Target: DUF4160 domain-containing protein, from Bacteria.

Target sequence: MSPTIFRERGYRFFFFSREESRSHVHVYCGSGEAKFWLEPEIELAKNYHLSRTQLKEIEGIIEAHYHELKSAWQRHFGS

Starting binder, a nanobody: QVKLEESGGGSVQTGGSLRLTCAASGRTSSLFIMGWFRQAPGKEREFVSGILVRFGETGYADSVKGRFTISRDNAKNTVDLQMNSLKPEDTAIYYCAAALEPGSQASYKDYDYWGQGTQVTVSS

Modelled complex:
Amino acid sequence: MSPTIFRERGYRFFFFSREESRSHVHVYCGSGEAKFWLEPEIELAKNYHLSRTQLKEIEGIIEAHYHELKSAWQRHFGS
Amino acid sequence: QVKLEESGGGSVQTGGSLRLTCAASGRTSSLFIMGWFRQAPGKEREFVSGILVRFGETGYADSVKGRFTISRDNAKNTVDLQMNSLKPEDTAIYYCAAALEPGSQASYKDYDYWGQGTQVTVSS
Repeated sequence: MSPTIFRERGYRFFFFSREESRSHVHVYCGSGEAKFWLEPEIELAKNYHLSRTQLKEIEGIIEAHYHELKSAWQRHFGS
Repeated sequence: QVKLEESGGGSVQTGGSLRLTCAASGRTSSLFIMGWFRQAPGKEREFVSGILVRFGETGYADSVKGRFTISRDNAKNTVDLQMNSLKPEDTAIYYCAAALEPGSQASYKDYDYWGQGTQVTVSS
């Protein structure tokens, strides 16, 4: 698990492991957690207790930071 | 409060196997990650393996990949570490650890709860 990559609107964005080679990001807040695939496109992979509204908000944040997240994945795992 | 108790440690020969179990009790519903660290004499505790409580995803230190497997039993609130192909370098006190929030998986300072440790000794 990496340190928090960034925080926005109460959500923490981080990487956990590369046991799966497909790029992804984990999201945490006090009420729940999510995992999103970054390739080939942004796609919800898993959800724990986040609402549809929260997931939509998170997806927008990931879109806004997309290149930053993909660059961070490469630096952290080298893939 | 969360209490962690390890079991399953012992002595084996090189190439042998051991299975460690960590039982969690107390307010376990808010745990984010559970995992294993180890500490050899004169060294800091180092990360071995972790499992995300809710998603079940696993992570491993490079030195144990392919030999160790972490798993979780949701019904029993236990986390097991199956250790295969053991080497003398795996000799250490193994600690179960848990955290409430994301942090660095390799940093023992980001974990909130710790067991007392169980000795694993691998002879040549």

All structures and binding effects reported here are computed predictions; none were measured.

### Variant 1: glutamine in place of Phe55

Following glutamine in place of Phe55, this binder was predicted to bind the target less tightly than the parent sequence, here the starting binder. Phe55, in the second CDR loop, had lain against the target's Glu33, Ala34, Lys46, Asn47 and Tyr48. Gln55 kept the backbone hydrogen bond to Lys46 and gained one to Glu33, but touched only His26 and Glu33. A polar side chain probably could not replace the lost aromatic packing. The parent sequence was unchanged.

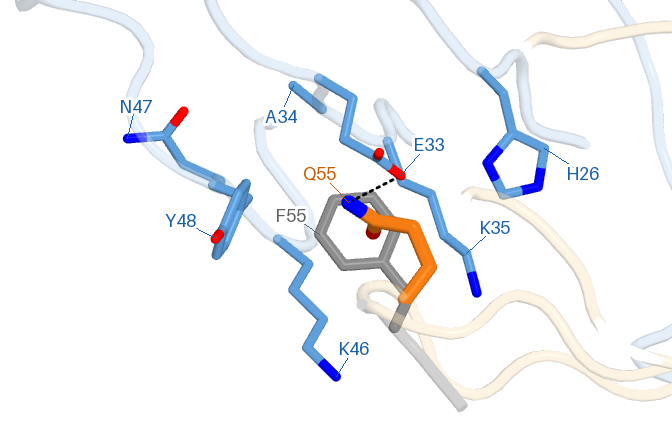
Glutamine in place of Phe55, with the old side chain in gray, the new one in orange and target residues, including Glu33, Lys46 and Tyr48, in blue. Throughout, dashed lines are the polar contacts of just the one model drawn; only those that persist from model to model count as bonds in the text.

### Variant 2: threonine in place of Pro102

Under threonine in place of Pro102, predicted affinity for the target went down. Pro102, in the third CDR loop, had rested on the target's Phe14 and Tyr28 while its backbone hydrogen-bonded to Arg12. Thr102 kept the backbone bond but lost both aromatic contacts. The likely cause is the loss of nonpolar surface facing those rings. The mutation was not carried forward.

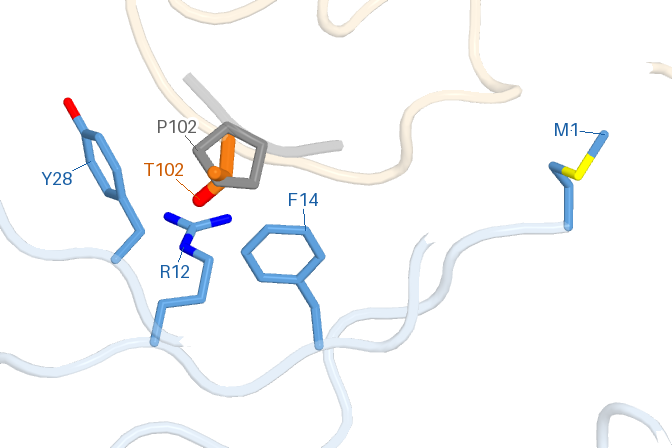
Threonine in place of Pro102, shown with target residues Met1, Arg12, Phe14 and Tyr28.

### Variant 3: tyrosine in place of Leu52, alanine in place of Thr58, asparagine in place of Ser104

Modeling suggested that, upon tyrosine in place of Leu52, alanine in place of Thr58 and asparagine in place of Ser104, the binder lost a great deal of affinity for the target. In the parent sequence, Leu52 packed against the target's Phe16, the backbone of Thr58 hydrogen-bonded to Ser17, and Ser104 lay only near Met1. No reliable binding pose emerged for the variant, so its new contacts cannot be read, nor the loss assigned to one mutation. The parent sequence stood.

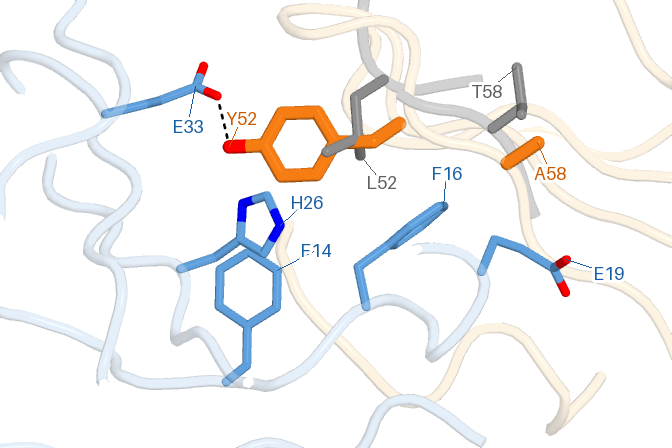
Tyrosine in place of Leu52 and alanine in place of Thr58, shown with target residues including Phe14, Phe16 and Glu19.

### Variant 4: isoleucine in place of Arg54, leucine in place of Pro102, tyrosine in place of Gly103

With isoleucine in place of Arg54, leucine in place of Pro102 and tyrosine in place of Gly103, the binder appeared, in the model, to bind the target far less tightly. Arg54 had formed a salt bridge with the target's Glu33 and packed on Tyr48; Pro102 had covered Phe14 and Tyr28; Gly103 had sat close to Met1 and Ser2 with little contact. Isoleucine cannot form a salt bridge, which may have contributed, but the variant's placement was too uncertain to separate the three effects. None was kept.

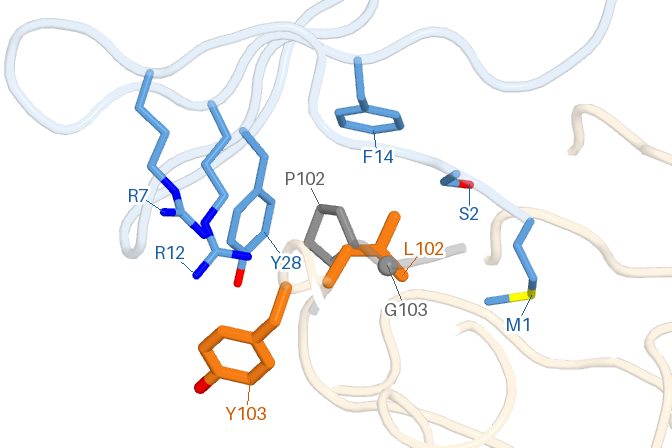
Leucine in place of Pro102 and tyrosine in place of Gly103, shown with target residues including Arg12, Phe14 and Tyr28.

### Variant 5: tyrosine in place of Phe32, alanine in place of Phe55, alanine in place of Pro102

Following tyrosine in place of Phe32, alanine in place of Phe55 and alanine in place of Pro102, this binder was predicted to bind the target far less tightly. Phe32, in the first CDR loop, had contacted the target's Met1, Phe14, Tyr28 and Glu33. Phe55 and Pro102 had filled the second and third loops' contacts described above. Two of the mutations shortened nonpolar side chains, a plausible reason for the drop, though the model gave no dependable pose to confirm it. The parent sequence was retained.

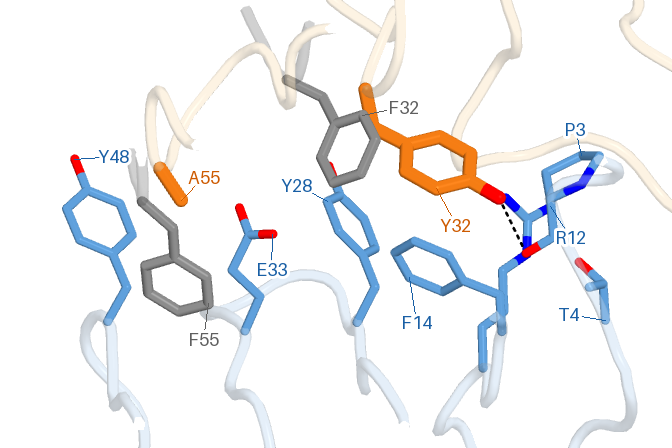
Alanine in place of Phe55 and tyrosine in place of Phe32, shown with target residues including Phe14, Tyr28, Glu33 and Tyr48.

### Variant 6: leucine in place of Arg54, tryptophan in place of Phe55, aspartate in place of Glu57

Under leucine in place of Arg54, tryptophan in place of Phe55 and aspartate in place of Glu57, predicted affinity fell sharply. Before the change, Glu57 had bridged the target's Lys35 and Lys46 and hydrogen-bonded to His26, beside Arg54 and Phe55 in the same loop. Leucine removed the charge that had faced Glu33, but with three neighboring mutations and no trustworthy pose, the cause remained open. The parent sequence did not change.

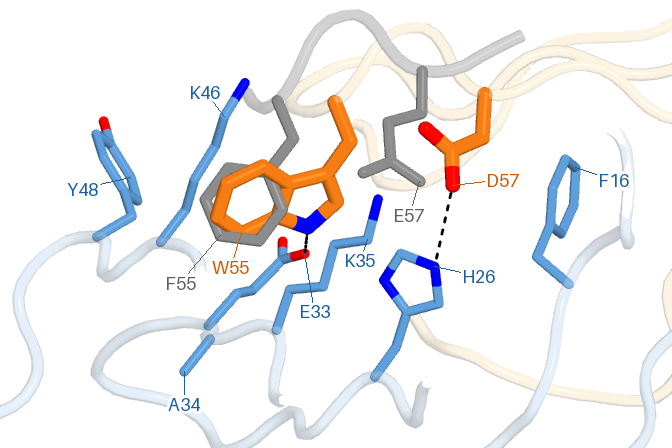
Tryptophan in place of Phe55 and aspartate in place of Glu57, shown with target residues including His26, Glu33, Lys35 and Lys46.

### Variant 7: leucine in place of Ile33

Modeling suggested that, upon leucine in place of Ile33, the binder retained its affinity for the target. Position 33, in the first CDR loop, touched the target's Phe16 before and after. The two side chains are similar in size and both nonpolar, which probably explains the near tie. With no gain, isoleucine stayed in the parent sequence.

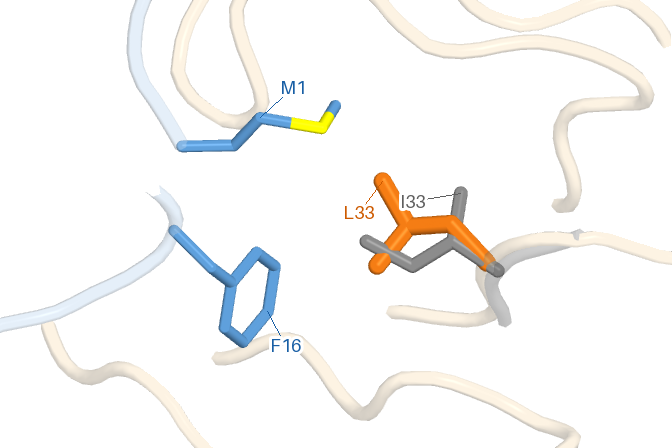
Leucine in place of Ile33, shown with target residues Met1 and Phe16.

### Variant 8: lysine in place of Phe55

With lysine in place of Phe55, the binder appeared, by prediction, to bind the target far less tightly. Phe55 had lain across Glu33, Ala34, Lys46, Asn47 and Tyr48 of the target. Lysine removes the aromatic ring and brings a positive charge toward a surface that already holds Lys46, a likely mismatch. The variant's own pose was not reliable enough to check this. Phe55 was kept.

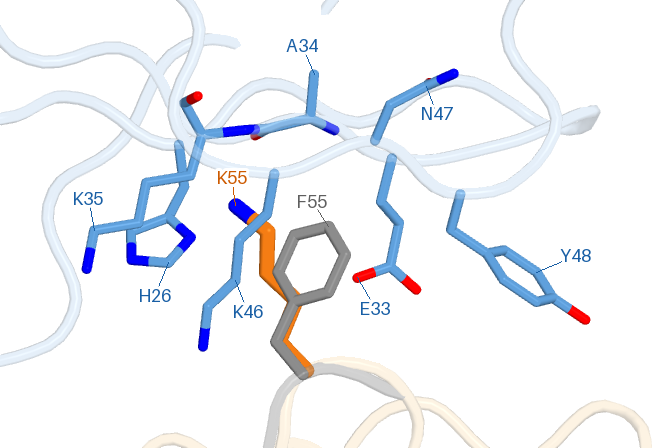
Lysine in place of Phe55, with the variant laid onto the earlier design's pose, shown with target residues including Glu33, Lys35, Lys46 and Tyr48.

### Variant 9: aspartate in place of Glu57, aspartate in place of Gly59

Following aspartate in place of Glu57 and aspartate in place of Gly59, this binder was predicted to bind the target more tightly. Asp57 held the hydrogen bond to the target's His26 and the salt bridge with Lys35, but gave up the bridge to Lys46. Asp59 packed on Phe16 and Ser17, where glycine had offered little, although it also sat near the like-charged Glu19. Added contact at position 59 may have helped, but the two mutations were not separated. Both entered the parent sequence.

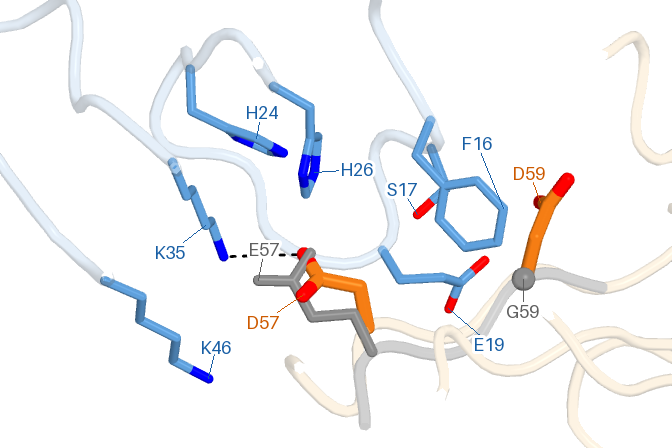
Aspartate in place of Glu57 and of Gly59, shown with target residues including Phe16, Ser17, Glu19, His26 and Lys35.

### Variant 10: alanine in place of Pro102, serine in place of Gly103

Under alanine in place of Pro102 and serine in place of Gly103, expected affinity for the target went down. Pro102 had by now packed on the target's Arg12 as well as Phe14 and Tyr28. Ala102 kept only the backbone hydrogen bond to Arg12, and Ser103 made no firm contact. The smaller side chain at 102 probably left the aromatic residues less covered, though serine's share is unknown. Neither mutation was adopted.

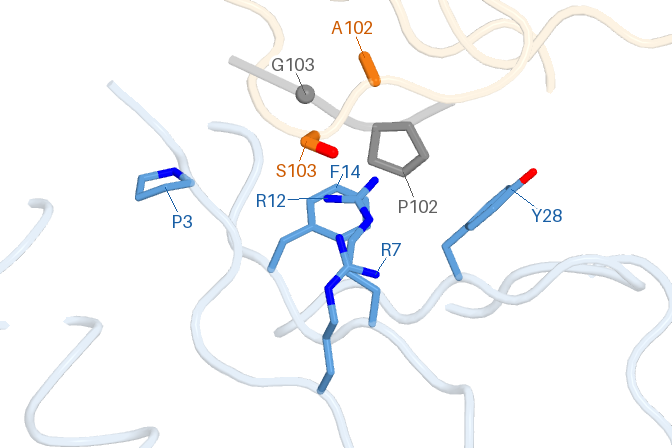
Alanine in place of Pro102 and serine in place of Gly103, shown with target residues including Arg12, Phe14 and Tyr28.

### Variant 11: phenylalanine in place of Ile33, leucine in place of Arg54, isoleucine in place of Pro102

Modeling suggested that, upon phenylalanine in place of Ile33, leucine in place of Arg54 and isoleucine in place of Pro102, the binder lost much of its affinity for the target. These positions had contacted the target's Phe16, Tyr48, and the Arg12, Phe14 and Tyr28 group, respectively. No pose could be trusted for the variant, and the earlier contacts alone do not show which mutation did the damage. The parent sequence stayed as it was.

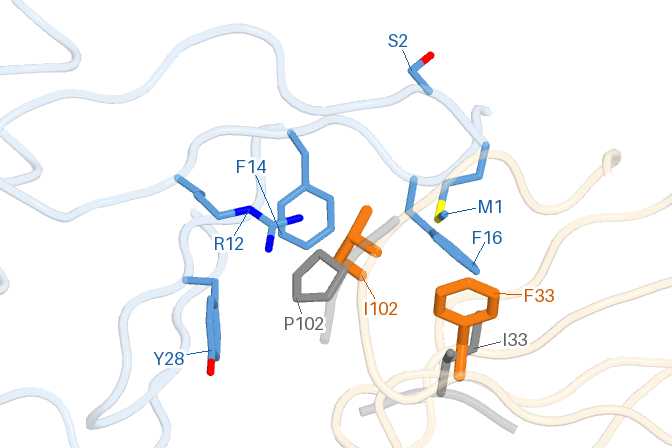
Isoleucine in place of Pro102 and phenylalanine in place of Ile33, shown with target residues including Arg12, Phe14, Phe16 and Tyr28.

### Variant 12: leucine in place of Phe32, glutamate in place of Asp59, arginine in place of Glu101

With leucine in place of Phe32, glutamate in place of Asp59 and arginine in place of Glu101, the binder appeared, in the model, to bind the target more tightly. Glu59 gained a salt bridge with the target's Arg18 and a hydrogen bond to its backbone, while keeping contact with Phe16 and Ser17. Leu32 still touched Tyr28 and Glu33 but lost Phe14, and Arg101 packed on Tyr28 despite lying near the like-charged Arg12. The new pairing of opposite charges at Arg18 is a reasonable explanation, not an isolated one. All three mutations joined the parent sequence.

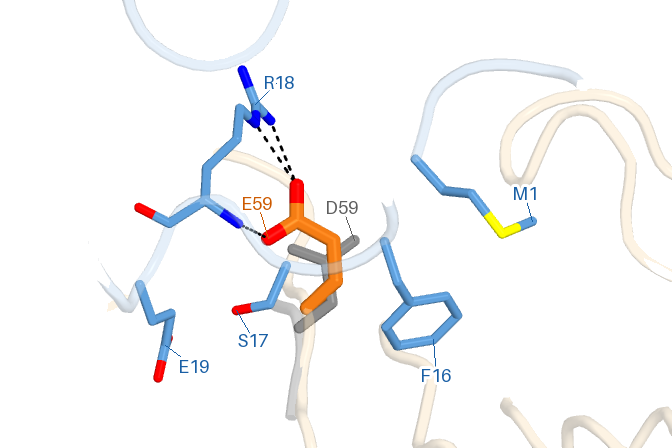
Glutamate in place of Asp59, shown with target residues including Phe16, Ser17, Arg18 and Glu19.

### Variant 13: glutamate in place of Arg101

Following glutamate in place of Arg101, which restored the original residue, this binder was predicted to bind the target about as tightly as the parent sequence. Glu101 formed a salt bridge with the target's Arg12 where arginine had faced a like charge, and both packed on Tyr28. Even so, the exchange of charge made little predicted difference, and the contacts do not explain why. It also suggests that Arg101 was not the main source of the previous gain. Arg101 remained.

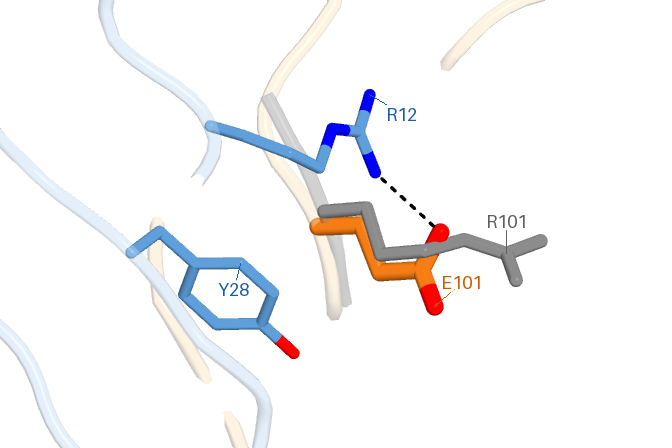
Glutamate in place of Arg101, shown with target residues Arg12 and Tyr28.

### Variant 14: phenylalanine in place of Leu52, histidine in place of Arg54, tyrosine in place of Glu59

Under phenylalanine in place of Leu52, histidine in place of Arg54 and tyrosine in place of Glu59, computed affinity dropped steeply. Phe52 kept its predecessor's contacts with the target's Phe14, Phe16 and His26 and added Glu33. His54 lost Glu33 and the hydrogen bond to Tyr48, and Tyr59 touched only Arg18, without a salt bridge. Loss of the negative charge facing Arg18 probably contributed, but the mutations came together. None was carried forward.

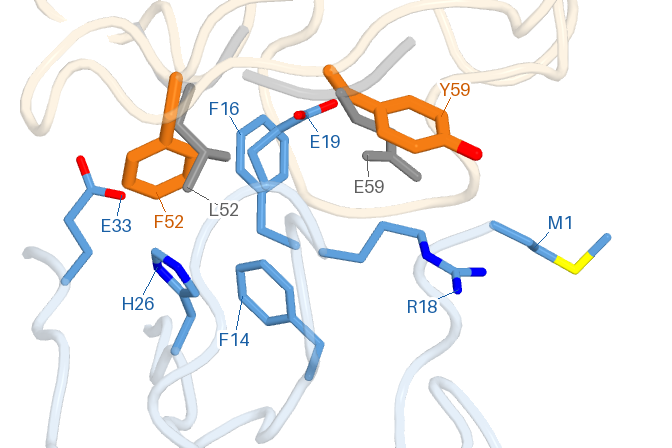
Phenylalanine in place of Leu52 and tyrosine in place of Glu59, shown with target residues including Phe14, Phe16, Arg18 and Glu33.

### Variant 15: tyrosine in place of Gly103

Modeling suggested that, upon tyrosine in place of Gly103, the binder lost affinity for the target. Gly103 had only approached the target's Ser2 and Pro3. Tyr103 packed on Met1 and Phe16, and its backbone hydrogen-bonded to Thr4, while Leu52 lost its contact with Phe14. The added contacts would suggest a gain, so they do not account for the result. Glycine was kept.

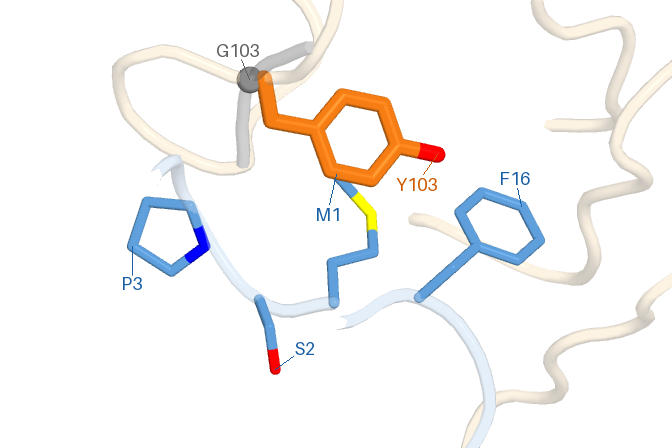
Tyrosine in place of Gly103, shown with target residues Met1, Ser2, Pro3 and Phe16.

### Variant 16: proline in place of Phe55, tyrosine in place of Glu59, proline in place of Gly103

With proline in place of Phe55, tyrosine in place of Glu59 and proline in place of Gly103, the binder appeared, by prediction, to bind the target far less tightly. The mutations removed the aromatic ring resting on the target's Glu33-to-Tyr48 surface and the acid paired with Arg18. Either loss could plausibly matter, but no pose was secure enough to weigh them. The parent sequence stood.

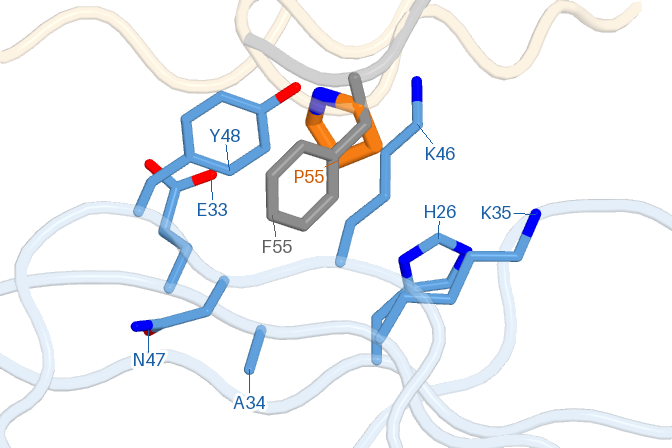
Proline in place of Phe55, shown with target residues including Glu33, Ala34, Lys46 and Tyr48.

### Variant 17: tyrosine in place of Ala106

Following tyrosine in place of Ala106, this binder was predicted to bind the target more tightly. Ala106, in the third CDR loop, had made no steady contact. Tyr106 came near the target's Phe16, Arg18 and His76, but only marginally. The larger aromatic side chain may offer some extra surface there, though such slight contacts explain the gain poorly. As the only mutation, it can be credited with the improvement, and it entered the parent sequence.

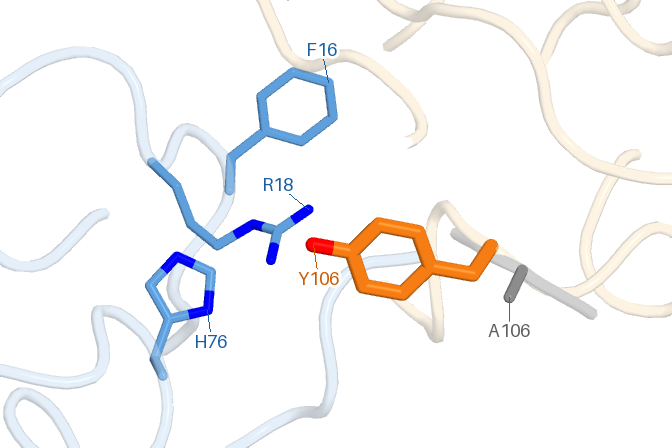
Tyrosine in place of Ala106, shown with target residues Phe16, Arg18 and His76.

### Variant 18: leucine in place of Ile33, histidine in place of Arg54, glycine in place of Glu59

Under leucine in place of Ile33, histidine in place of Arg54 and glycine in place of Glu59, predicted affinity for the target fell heavily. Leu33 still touched Phe16, and His54 kept its hydrogen bond to Tyr48 but lost Glu33. Gly59 gave up the salt bridge with Arg18, and Asp57 lost its hydrogen bond to His26. The missing acid at 59 is a likely contributor, although histidine's part cannot be excluded. No mutation was retained.

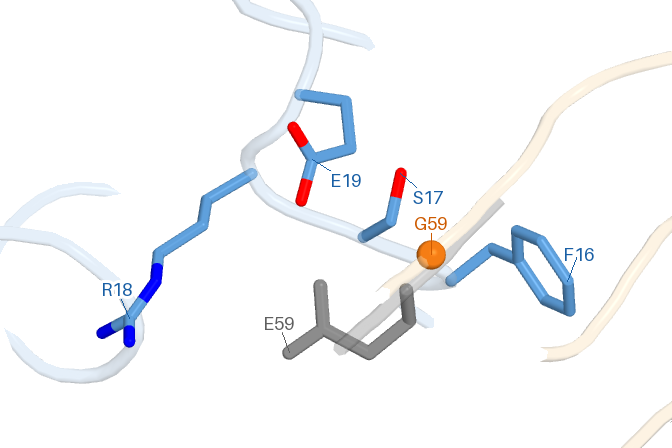
Glycine in place of Glu59, shown with target residues Phe16, Ser17, Arg18 and Glu19.

### Variant 19: lysine in place of Arg54, asparagine in place of Asp57, valine in place of Ala99

Modeling suggested that, upon lysine in place of Arg54, asparagine in place of Asp57 and valine in place of Ala99, the binder lost much of its affinity for the target. Lys54 still packed on Glu33 and Tyr48 but lost the hydrogen bond to Tyr48. Asn57, lacking a charge, lost the salt bridge with Lys35. The binder also shifted on the target, and Glu59 lost its contacts with Arg18. Position 99 made no steady contact either way. The combined loss cannot be divided among the mutations, and the parent sequence was unchanged.

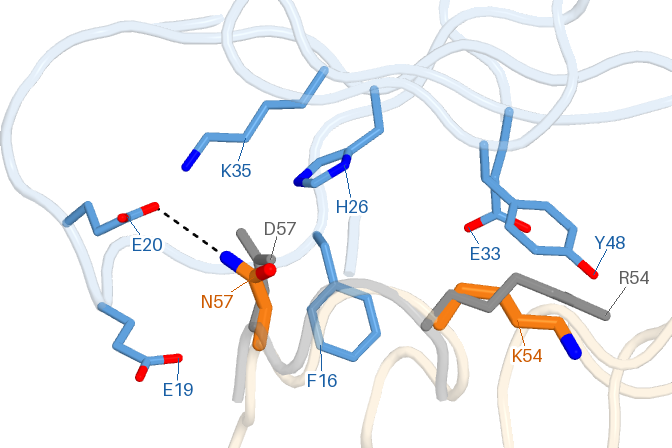
Asparagine in place of Asp57 and lysine in place of Arg54, shown with target residues including Glu20, His26, Glu33, Lys35 and Tyr48.

### Final design

The best design overall was the parent sequence that came out of variant 17. It carried Leu32, Asp57, Glu59, Arg101 and Tyr106, and was predicted to bind far more tightly than the starting binder.

Final binder: QVKLEESGGGSVQTGGSLRLTCAASGRTSSLLIMGWFRQAPGKEREFVSGILVRFGDTEYADSVKGRFTISRDNAKNTVDLQMNSLKPEDTAIYYCAAALRPGSQYSYKDYDYWGQGTQVTVSS

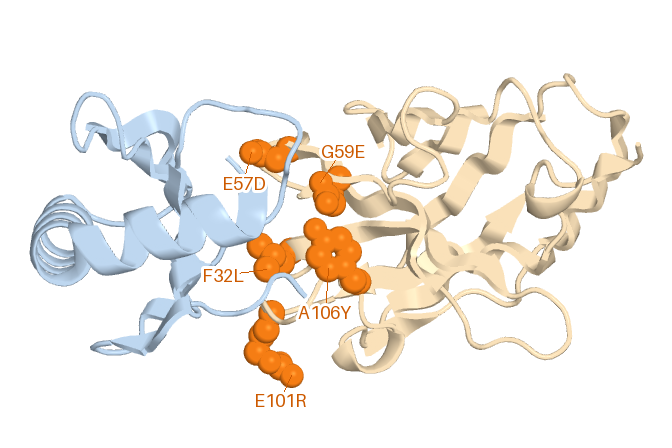
The whole final complex, with the target in pale blue, the binder in pale orange and the side chains that differ from the start as orange spheres.

### What this target wants from a binder

The predictions favor an aromatic side chain at position 55, resting on the target's Glu33, Ala34 and Lys46 to Tyr48. Glutamine and lysine each cost affinity alone, and alanine, tryptophan and proline appeared only in losing combinations. They also favor proline at 102, against Phe14 and Tyr28: threonine alone was worse, and no combination replacing this proline succeeded.

Acids suit positions 57 and 59, near the target's Lys35 and Arg18. The evidence is combined rather than isolated: gains came in groups, and aspartate at 57 also appeared in one failed group. Arginine at 54, near Glu33 and Tyr48, and leucine at 52, near Phe16, are best left alone, since every group that changed them lost heavily, though neither was tested singly.

Position 33 needs a modest nonpolar side chain, with isoleucine and leucine about equal. Position 101 tolerated either charge, leucine at 32 was accepted within a successful group, and tyrosine at 106 helped by itself. What to avoid is bulk at Gly103, where tyrosine alone was unfavorable, loss of the ring at 55, and loss of the acid facing Arg18.